# Nanobody mutations against an antibiotic biosynthesis monooxygenase subfamily protein

The target was an antibiotic biosynthesis monooxygenase subfamily protein from Bacillota.

Target sequence: MTLVITENIVSNREEYLKLARAFAEDGRNDKGCHGMEVYLDPEKTDTVVFVSTWDAKEDFLGHVHGPSFAKHIPGMAPYYVSGSDRVLVDGL

Starting nanobody, numbered sequentially along the chain: QVQLQESGGGLVQPGGSLRLSCAASGGTGDVLVSSWVRQAPGEGREWVSSIRRIGGVTFYADSVKGRFTIARDNVKNTLYLLMDSLKSDDTAVYYCAKVARDPEERYSWHWGQGTQVTVSS

In silico complex, binder last:
Amino acid sequence: MTLVITENIVSNREEYLKLARAFAEDGRNDKGCHGMEVYLDPEKTDTVVFVSTWDAKEDFLGHVHGPSFAKHIPGMAPYYVSGSDRVLVDGL
Amino acid sequence: QVQLQESGGGLVQPGGSLRLSCAASGGTGDVLVSSWVRQAPGEGREWVSSIRRIGGVTFYADSVKGRFTIARDNVKNTLYLLMDSLKSDDTAVYYCAKVARDPEERYSWHWGQGTQVTVSS
């Protein structure tokens, strides 16, 4: 089980959030996905965070190269400033 | 680093056609999606079209569907936007943009300098 935390710094969080929710709705149906949820940091008002779980890291990499990512990510480009992933595995 | 250079813009009459090119050189990380984004005077940037690296699946904004075609030449490392049936509303600076993921698992957008498209009578 792989957990991915994707932090995005954005220029218009309200508009980005609408797009991010639509992206997560499609993305949670990708191969090996067990969930994809969007969170807001109440202290960092320019931040939107995706939290997703996968069978393996390879499934997350497949998602990044897959159709849901290609469909949704370009529309977010006008609001995107920076971003990064943290890829974690369960301790079991 | 990825360097992007657009060309092919110009002045054209309504109903006319243009082909934009985006030459790419250098590189960092894994390029995932290549896109065209435009900015009209006094407006924010507006997404136009994208092509996925794997499989070449294309996507278009509703405002350009049926009129614009995105294409790529992997041998020349060049992205194209074929624009037909141009309207005054298509007047903008057109940017080539690529989203990549580097070895440190960071996402980056790479932008060109832009090419001006002017559609006027």

All structures and outcomes here were computed predictions, untested by experiment.

## Trial 1: Y to N at position 107

The first mutation replaced an aromatic ring in the binder's CDR3 with a short amide. The starting design, as yet the current lead, had no reliable placement on the target, so Y107 had no assignable contacts. The variant's predicted binding underperformed the current lead. It could not be placed either, leaving no contacts to explain the loss.

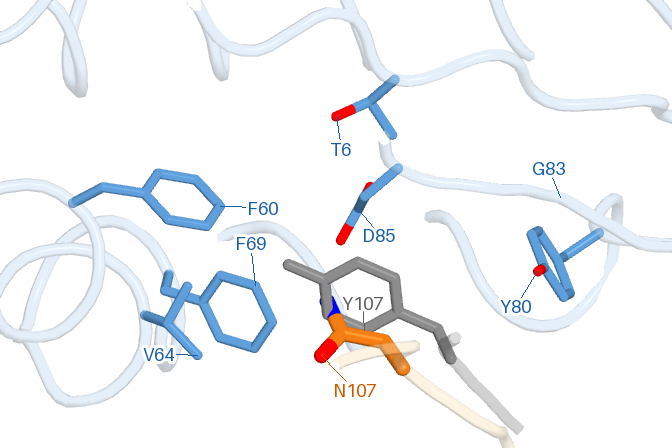
Y to N at position 107, with the old side chain gray, the new one orange, and target residues including F69, Y80, G83 and D85 blue. Here and below, any dashes link polar atoms that lie close in one sampled model; the description keeps to bonds found in a majority of the models.

## Trial 2: R to F at position 52

In CDR2, the positively charged R52, whose partners were unknown, became a hydrophobic ring. The computed verdict was detrimental. The binding mode remained uncertain, and so did the cause.

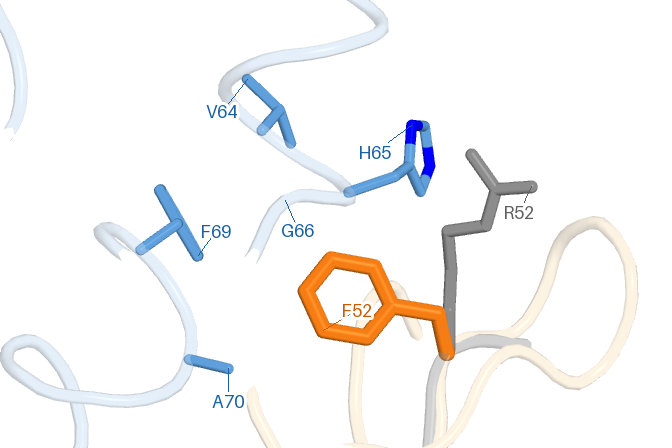
R to F at position 52, with the old binder laid onto the new pose near target V64, H65, G66, F69 and A70.

## Trial 3: R to H at position 52

The same arginine, still without defined contacts, was exchanged for a smaller, more polar ring. Compared with the current lead, this was predicted to reduce affinity. No dependable pose emerged to show why neither ring had helped.

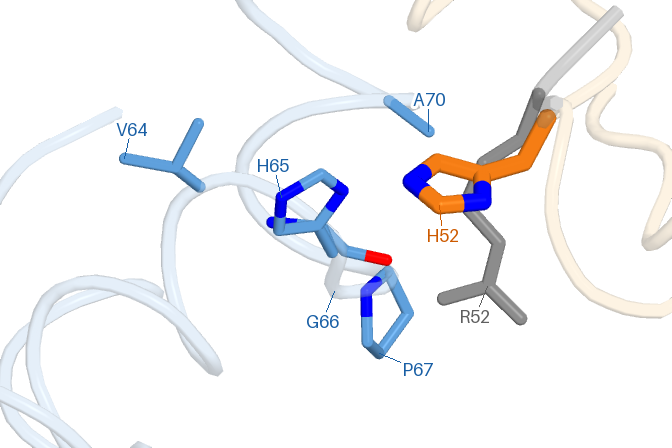
R to H at position 52, with target V64, H65, G66, P67 and A70.

## Trial 4: S to I at position 50

S50, a small polar CDR2 residue with no assignable partner, became a branched hydrophobe. With this mutation, the binder was expected to bind less strongly. Either the added bulk or the missing hydroxyl could have mattered, but the complex was too uncertain to tell.

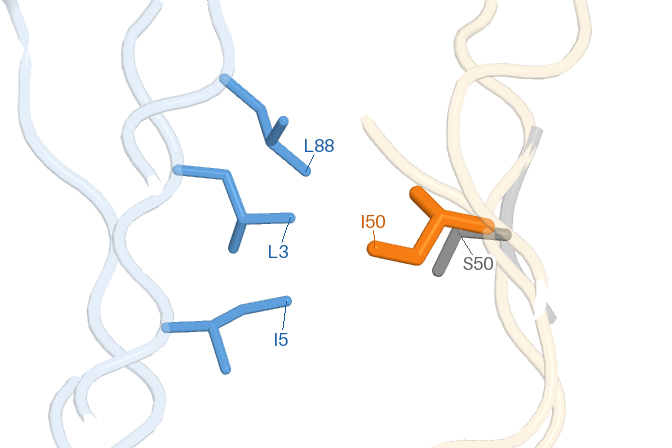
S to I at position 50, with the old binder laid onto the new pose near target L3, I5 and L88.

## Trial 5: E to V at position 105

Valine replaced the acidic E105 of CDR3, whose surroundings were likewise unresolved. The variant's modelled binding roughly paralleled the current lead, and the mutation was not kept. The pose stayed doubtful, and removing the charge apparently did little by itself.

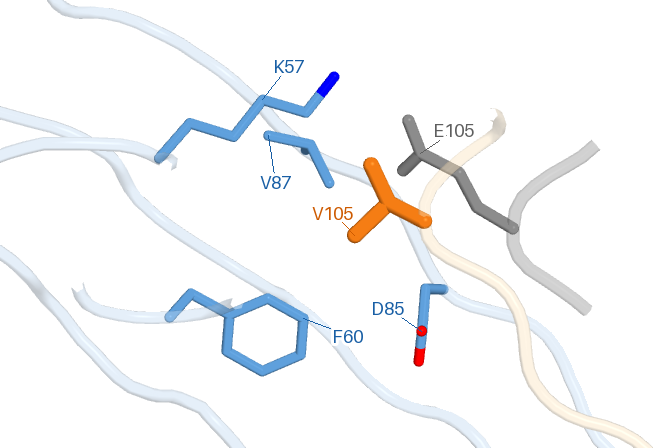
E to V at position 105, with target K57, F60, D85 and V87.

## Trial 6: R to K at position 101

R101 in CDR3, also without established contacts, traded its guanidinium for an amine. The prediction judged this detrimental. K101 could not be located reliably against the target, though the result suggested that positive charge alone could not stand in for arginine.

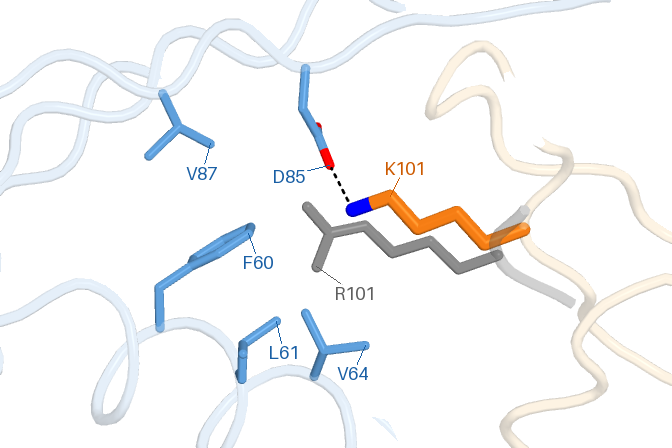
R to K at position 101, with target F60, L61, V64, D85 and V87.

## Trial 7: I to R at position 54

The hydrophobic I54 of CDR2, with no known partner, became a long, charged residue. The mutation was predicted to enhance affinity over the current lead and was carried forward. The binder now took a credible pose, with R54 lying against target H65. Arginine may have suited that polar ring because it offered both a flat packing surface and hydrogen bond donors.

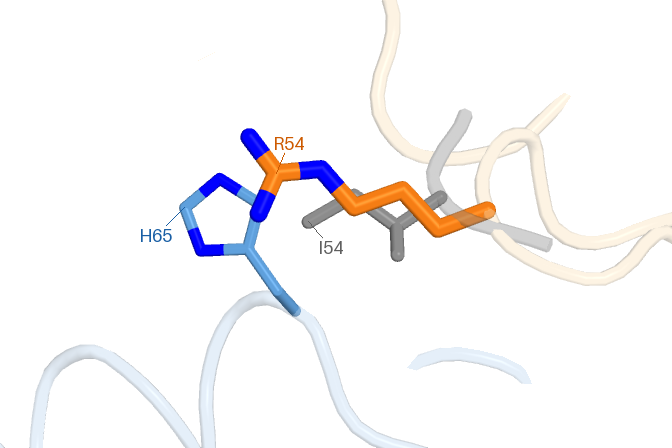
I to R at position 54, with target H65.

## Trial 8: F to R at position 59

F59 in CDR2 rested against target A70 and K71. With arginine there, the binder was expected to bind far less strongly than the current lead. The defined pose disappeared, plausibly because a packing ring was lost and a positive charge was brought near the target's lysine.

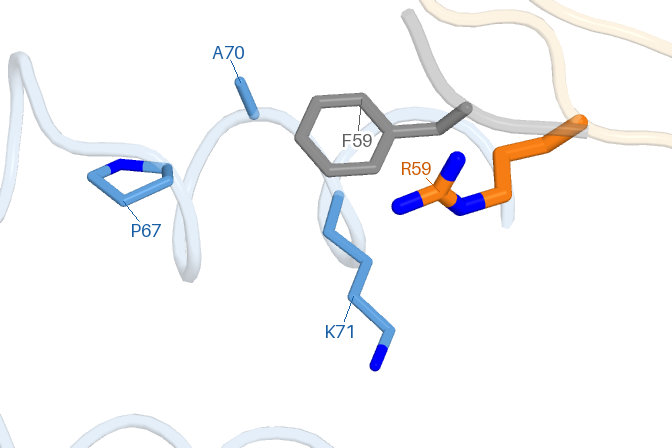
F to R at position 59, with target P67, A70 and K71.

## Trial 9: W to L at position 109

Leucine replaced W109 of CDR3, which covered target I73, P74, A77 and Y80. Predicted binding fell far short of the current lead, and the variant had no trustworthy placement. Although hydrophobic, leucine probably lacked the broad, flat surface needed to span this patch.

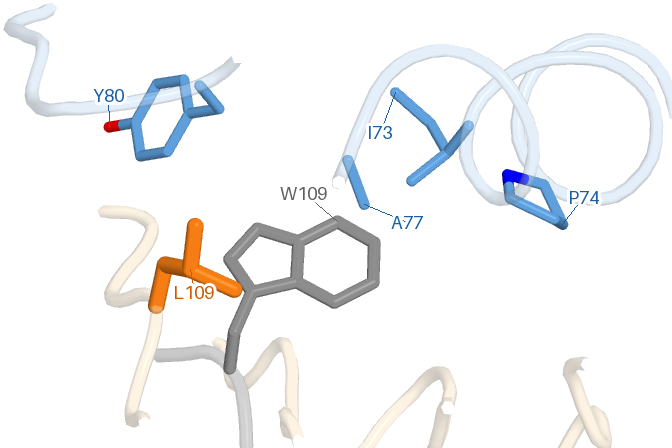
W to L at position 109, with target I73, P74, A77 and Y80.

## Trial 10: E to G at position 105

The binder's E105 made no consistent contact with the target, and glycine removed its side chain altogether. The computed verdict was beneficial, and this variant became the current lead.

G105 formed a main-chain hydrogen bond with the backbone of target D85. Nearby, binder Y107 gained a similar bond to target G83 and packed against G83 and S84, while binder V99 lost its packing on target F69. Glycine's conformational freedom probably let CDR3 pair with the target strand. That would fit the lack of benefit from the more constrained valine, although valine was tried in an earlier background.

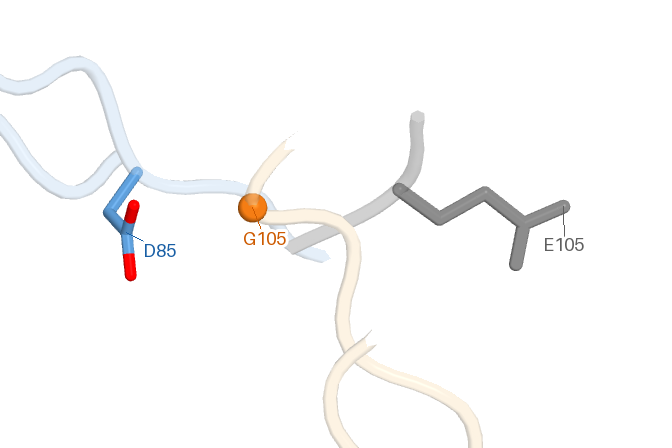
E to G at position 105, with the old binder laid onto the new pose near target D85.

## Trial 11: W to F at position 109

The binder's W109, still over target I73, P74, A77 and Y80, became a smaller aromatic residue. This was predicted to roughly preserve affinity, and the current lead kept its tryptophan. F109 retained all those partners except P74, and binder V99 picked up target I73. Set beside the leucine result, this suggested that an aromatic face mattered more than the full indole.

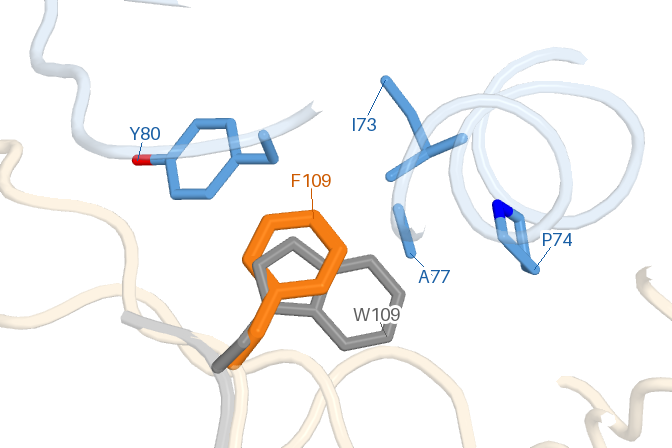
W to F at position 109, with target I73, P74, A77 and Y80.

## Trial 12: Y to T at position 107

The binder's Y107 lay against target F69, G83, S84 and D85. It hydrogen bonded to D85, and its backbone bonded to Y80 and to the main chain of G83. With threonine in its place, the binder was expected to bind far less strongly than the current lead. No reliable pose survived. Like asparagine earlier, threonine was probably too short to bridge the target's helix and strand.

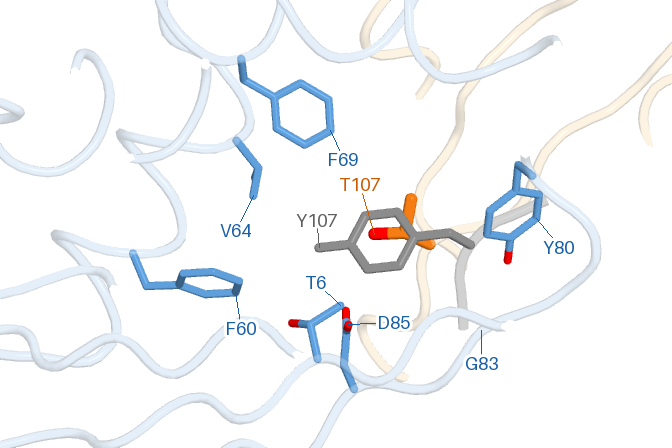
Y to T at position 107, with target residues including F69, Y80, G83 and D85.

## Trial 13: F to D at position 59

A short acidic side chain replaced the binder's ring on target A70 and K71. The variant's modelled binding underperformed the current lead. D59 only grazed target P67 and A70. Elsewhere, binder V37, W47 and S50 gained packing on target P74, K71 and A70, respectively, while W47 left target G75 and binder D30 lost its hydrogen bond to target H65. The new contacts apparently did not repay these losses and the missing ring.

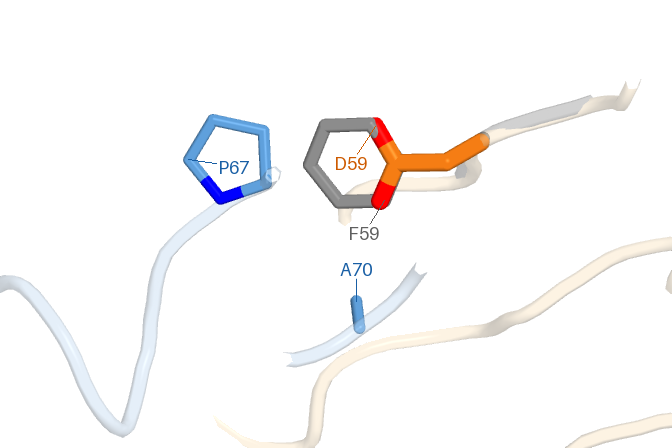
F to D at position 59, with the old binder laid onto the new pose near target P67 and A70.

## Trial 14: V to F at position 99

V99 in CDR3 only brushed target F69 and I73, and phenylalanine extended its reach. The prediction rated this strongly beneficial, and the variant became the current lead.

F99 packed against target F69, I73 and Y80, and binder Y107 also settled onto Y80. The ring most likely filled a hydrophobic space that valine had left open. This seemed to outweigh the lost packing of binder V33 on target F69 and binder W47 on target G75, along with a lost hydrogen bond from binder R54 to target H65.

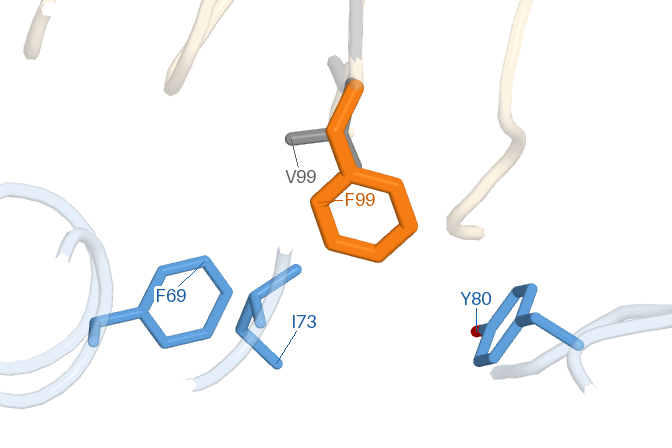
V to F at position 99, with target F69, I73 and Y80.

## Trial 15: F to V at position 59

The binder's F59, still against target A70 and K71, became a smaller hydrophobe. Relative to the current lead, this was predicted to reduce affinity sharply. V59 made no lasting contact with the target. With arginine and aspartate also unfavorable, the position appeared to need the ring's combination of reach and nonpolar surface.

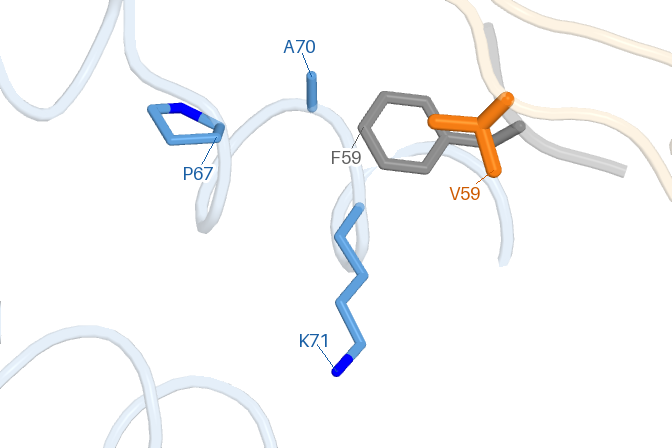
F to V at position 59, with target P67, A70 and K71.

## Trial 16: R to M at position 101

The binder's R101 formed a salt bridge with target D85. Given methionine, which is long but uncharged, the binder was expected to bind much less strongly than the current lead. M101 found no stable partner, and binder Y107 lost its packing on target Y80. The missing ion pair was the likely cause, and the earlier lysine result suggested that guanidinium geometry also counted.

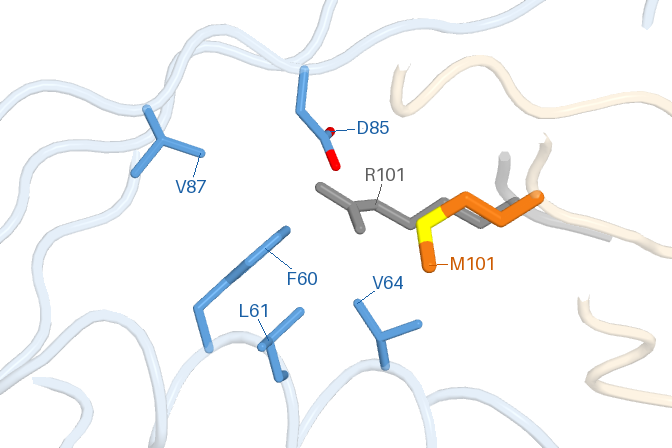
R to M at position 101, with target F60, L61, V64, D85 and V87.

## Trial 17: R to S at position 52

Serine replaced the binder's R52, which hydrogen bonded to the backbone of target H65 and lay across G66, P67 and A70. The variant's predicted binding outperformed the current lead, and the mutation was kept.

S52 touched only target G66, but other binder residues gained contacts. R53 made a backbone-to-backbone hydrogen bond with target H65, S50 bonded to the backbone of target A70, and V33 regained target F69. Packing was lost between binder L32, S50 and Y107 and target H65, P74 and Y80, respectively. A small residue probably let CDR2 sit closer to the target's main chain, which the two rings tried in the starting design may not have allowed.

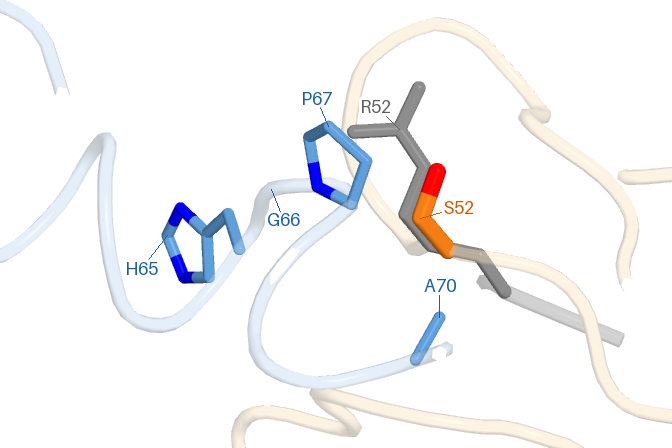
R to S at position 52, with target H65, G66, P67 and A70.

## Trial 18: W to F at position 109

This mutation was repeated in a binder now carrying F99 and S52, where W109 still covered target I73, P74, A77 and Y80. The computed verdict was essentially neutral, and tryptophan stayed. F109 again gave up only P74, while binder Y107 and W111 gained packing on target Y80 and A77, respectively. These neighbors may have compensated for the smaller ring.

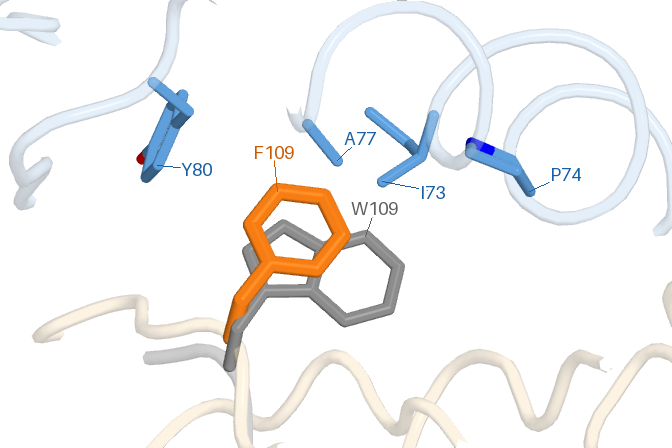
W to F at position 109, with target I73, P74, A77 and Y80.

## The design with R54, G105, F99 and S52

The best design combined I to R at position 54, E to G at position 105, V to F at position 99 and R to S at position 52. It was predicted to bind far better than the start, with a confidently modelled interface.

Its sequence: QVQLQESGGGLVQPGGSLRLSCAASGGTGDVLVSSWVRQAPGEGREWVSSISRRGGVTFYADSVKGRFTIARDNVKNTLYLLMDSLKSDDTAVYYCAKFARDPEGRYSWHWGQGTQVTVSS

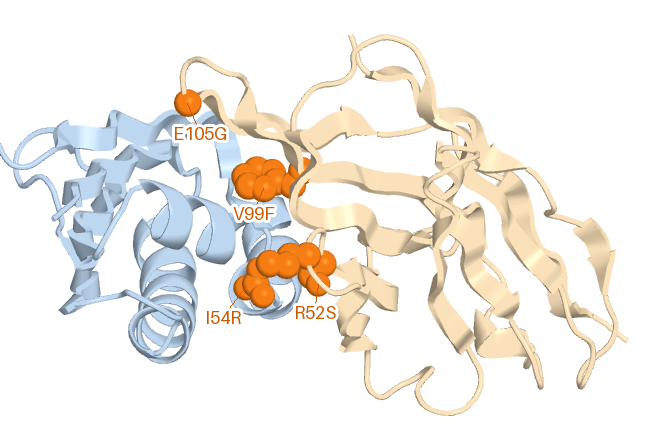
The whole complex, with the target pale blue, the binder pale orange, and the side chains that differ from the start as orange spheres.

## What the predictions favored

The predictions favored aromatic CDR3 residues over the target surface formed by F69, I73, P74, A77 and Y80: phenylalanine at binder position 99, tyrosine at 107, and either tryptophan or phenylalanine at 109. Along the target strand from G83 to D85, they favored backbone pairing, apparently helped by glycine at binder position 105, and arginine at 101 for the salt bridge to D85.

In CDR2, they favored arginine at 54 against target H65, a small serine at 52 beside target G66, and phenylalanine at 59 over target P67, A70 and K71. Serine at 50 supplied a hydrogen bond to the target backbone. The binder's D30, L32, V33 and W47 also lined the interface, but their preferences went untested.

The changes to avoid, by these predictions, were smaller nonaromatic residues at 59, 99, 107 or 109, either charge at 59, and lysine or methionine at 101. Rings at 52 and isoleucine at 50 were also disfavored, although, like lysine at 101, they were tried only before the binder had a defined pose.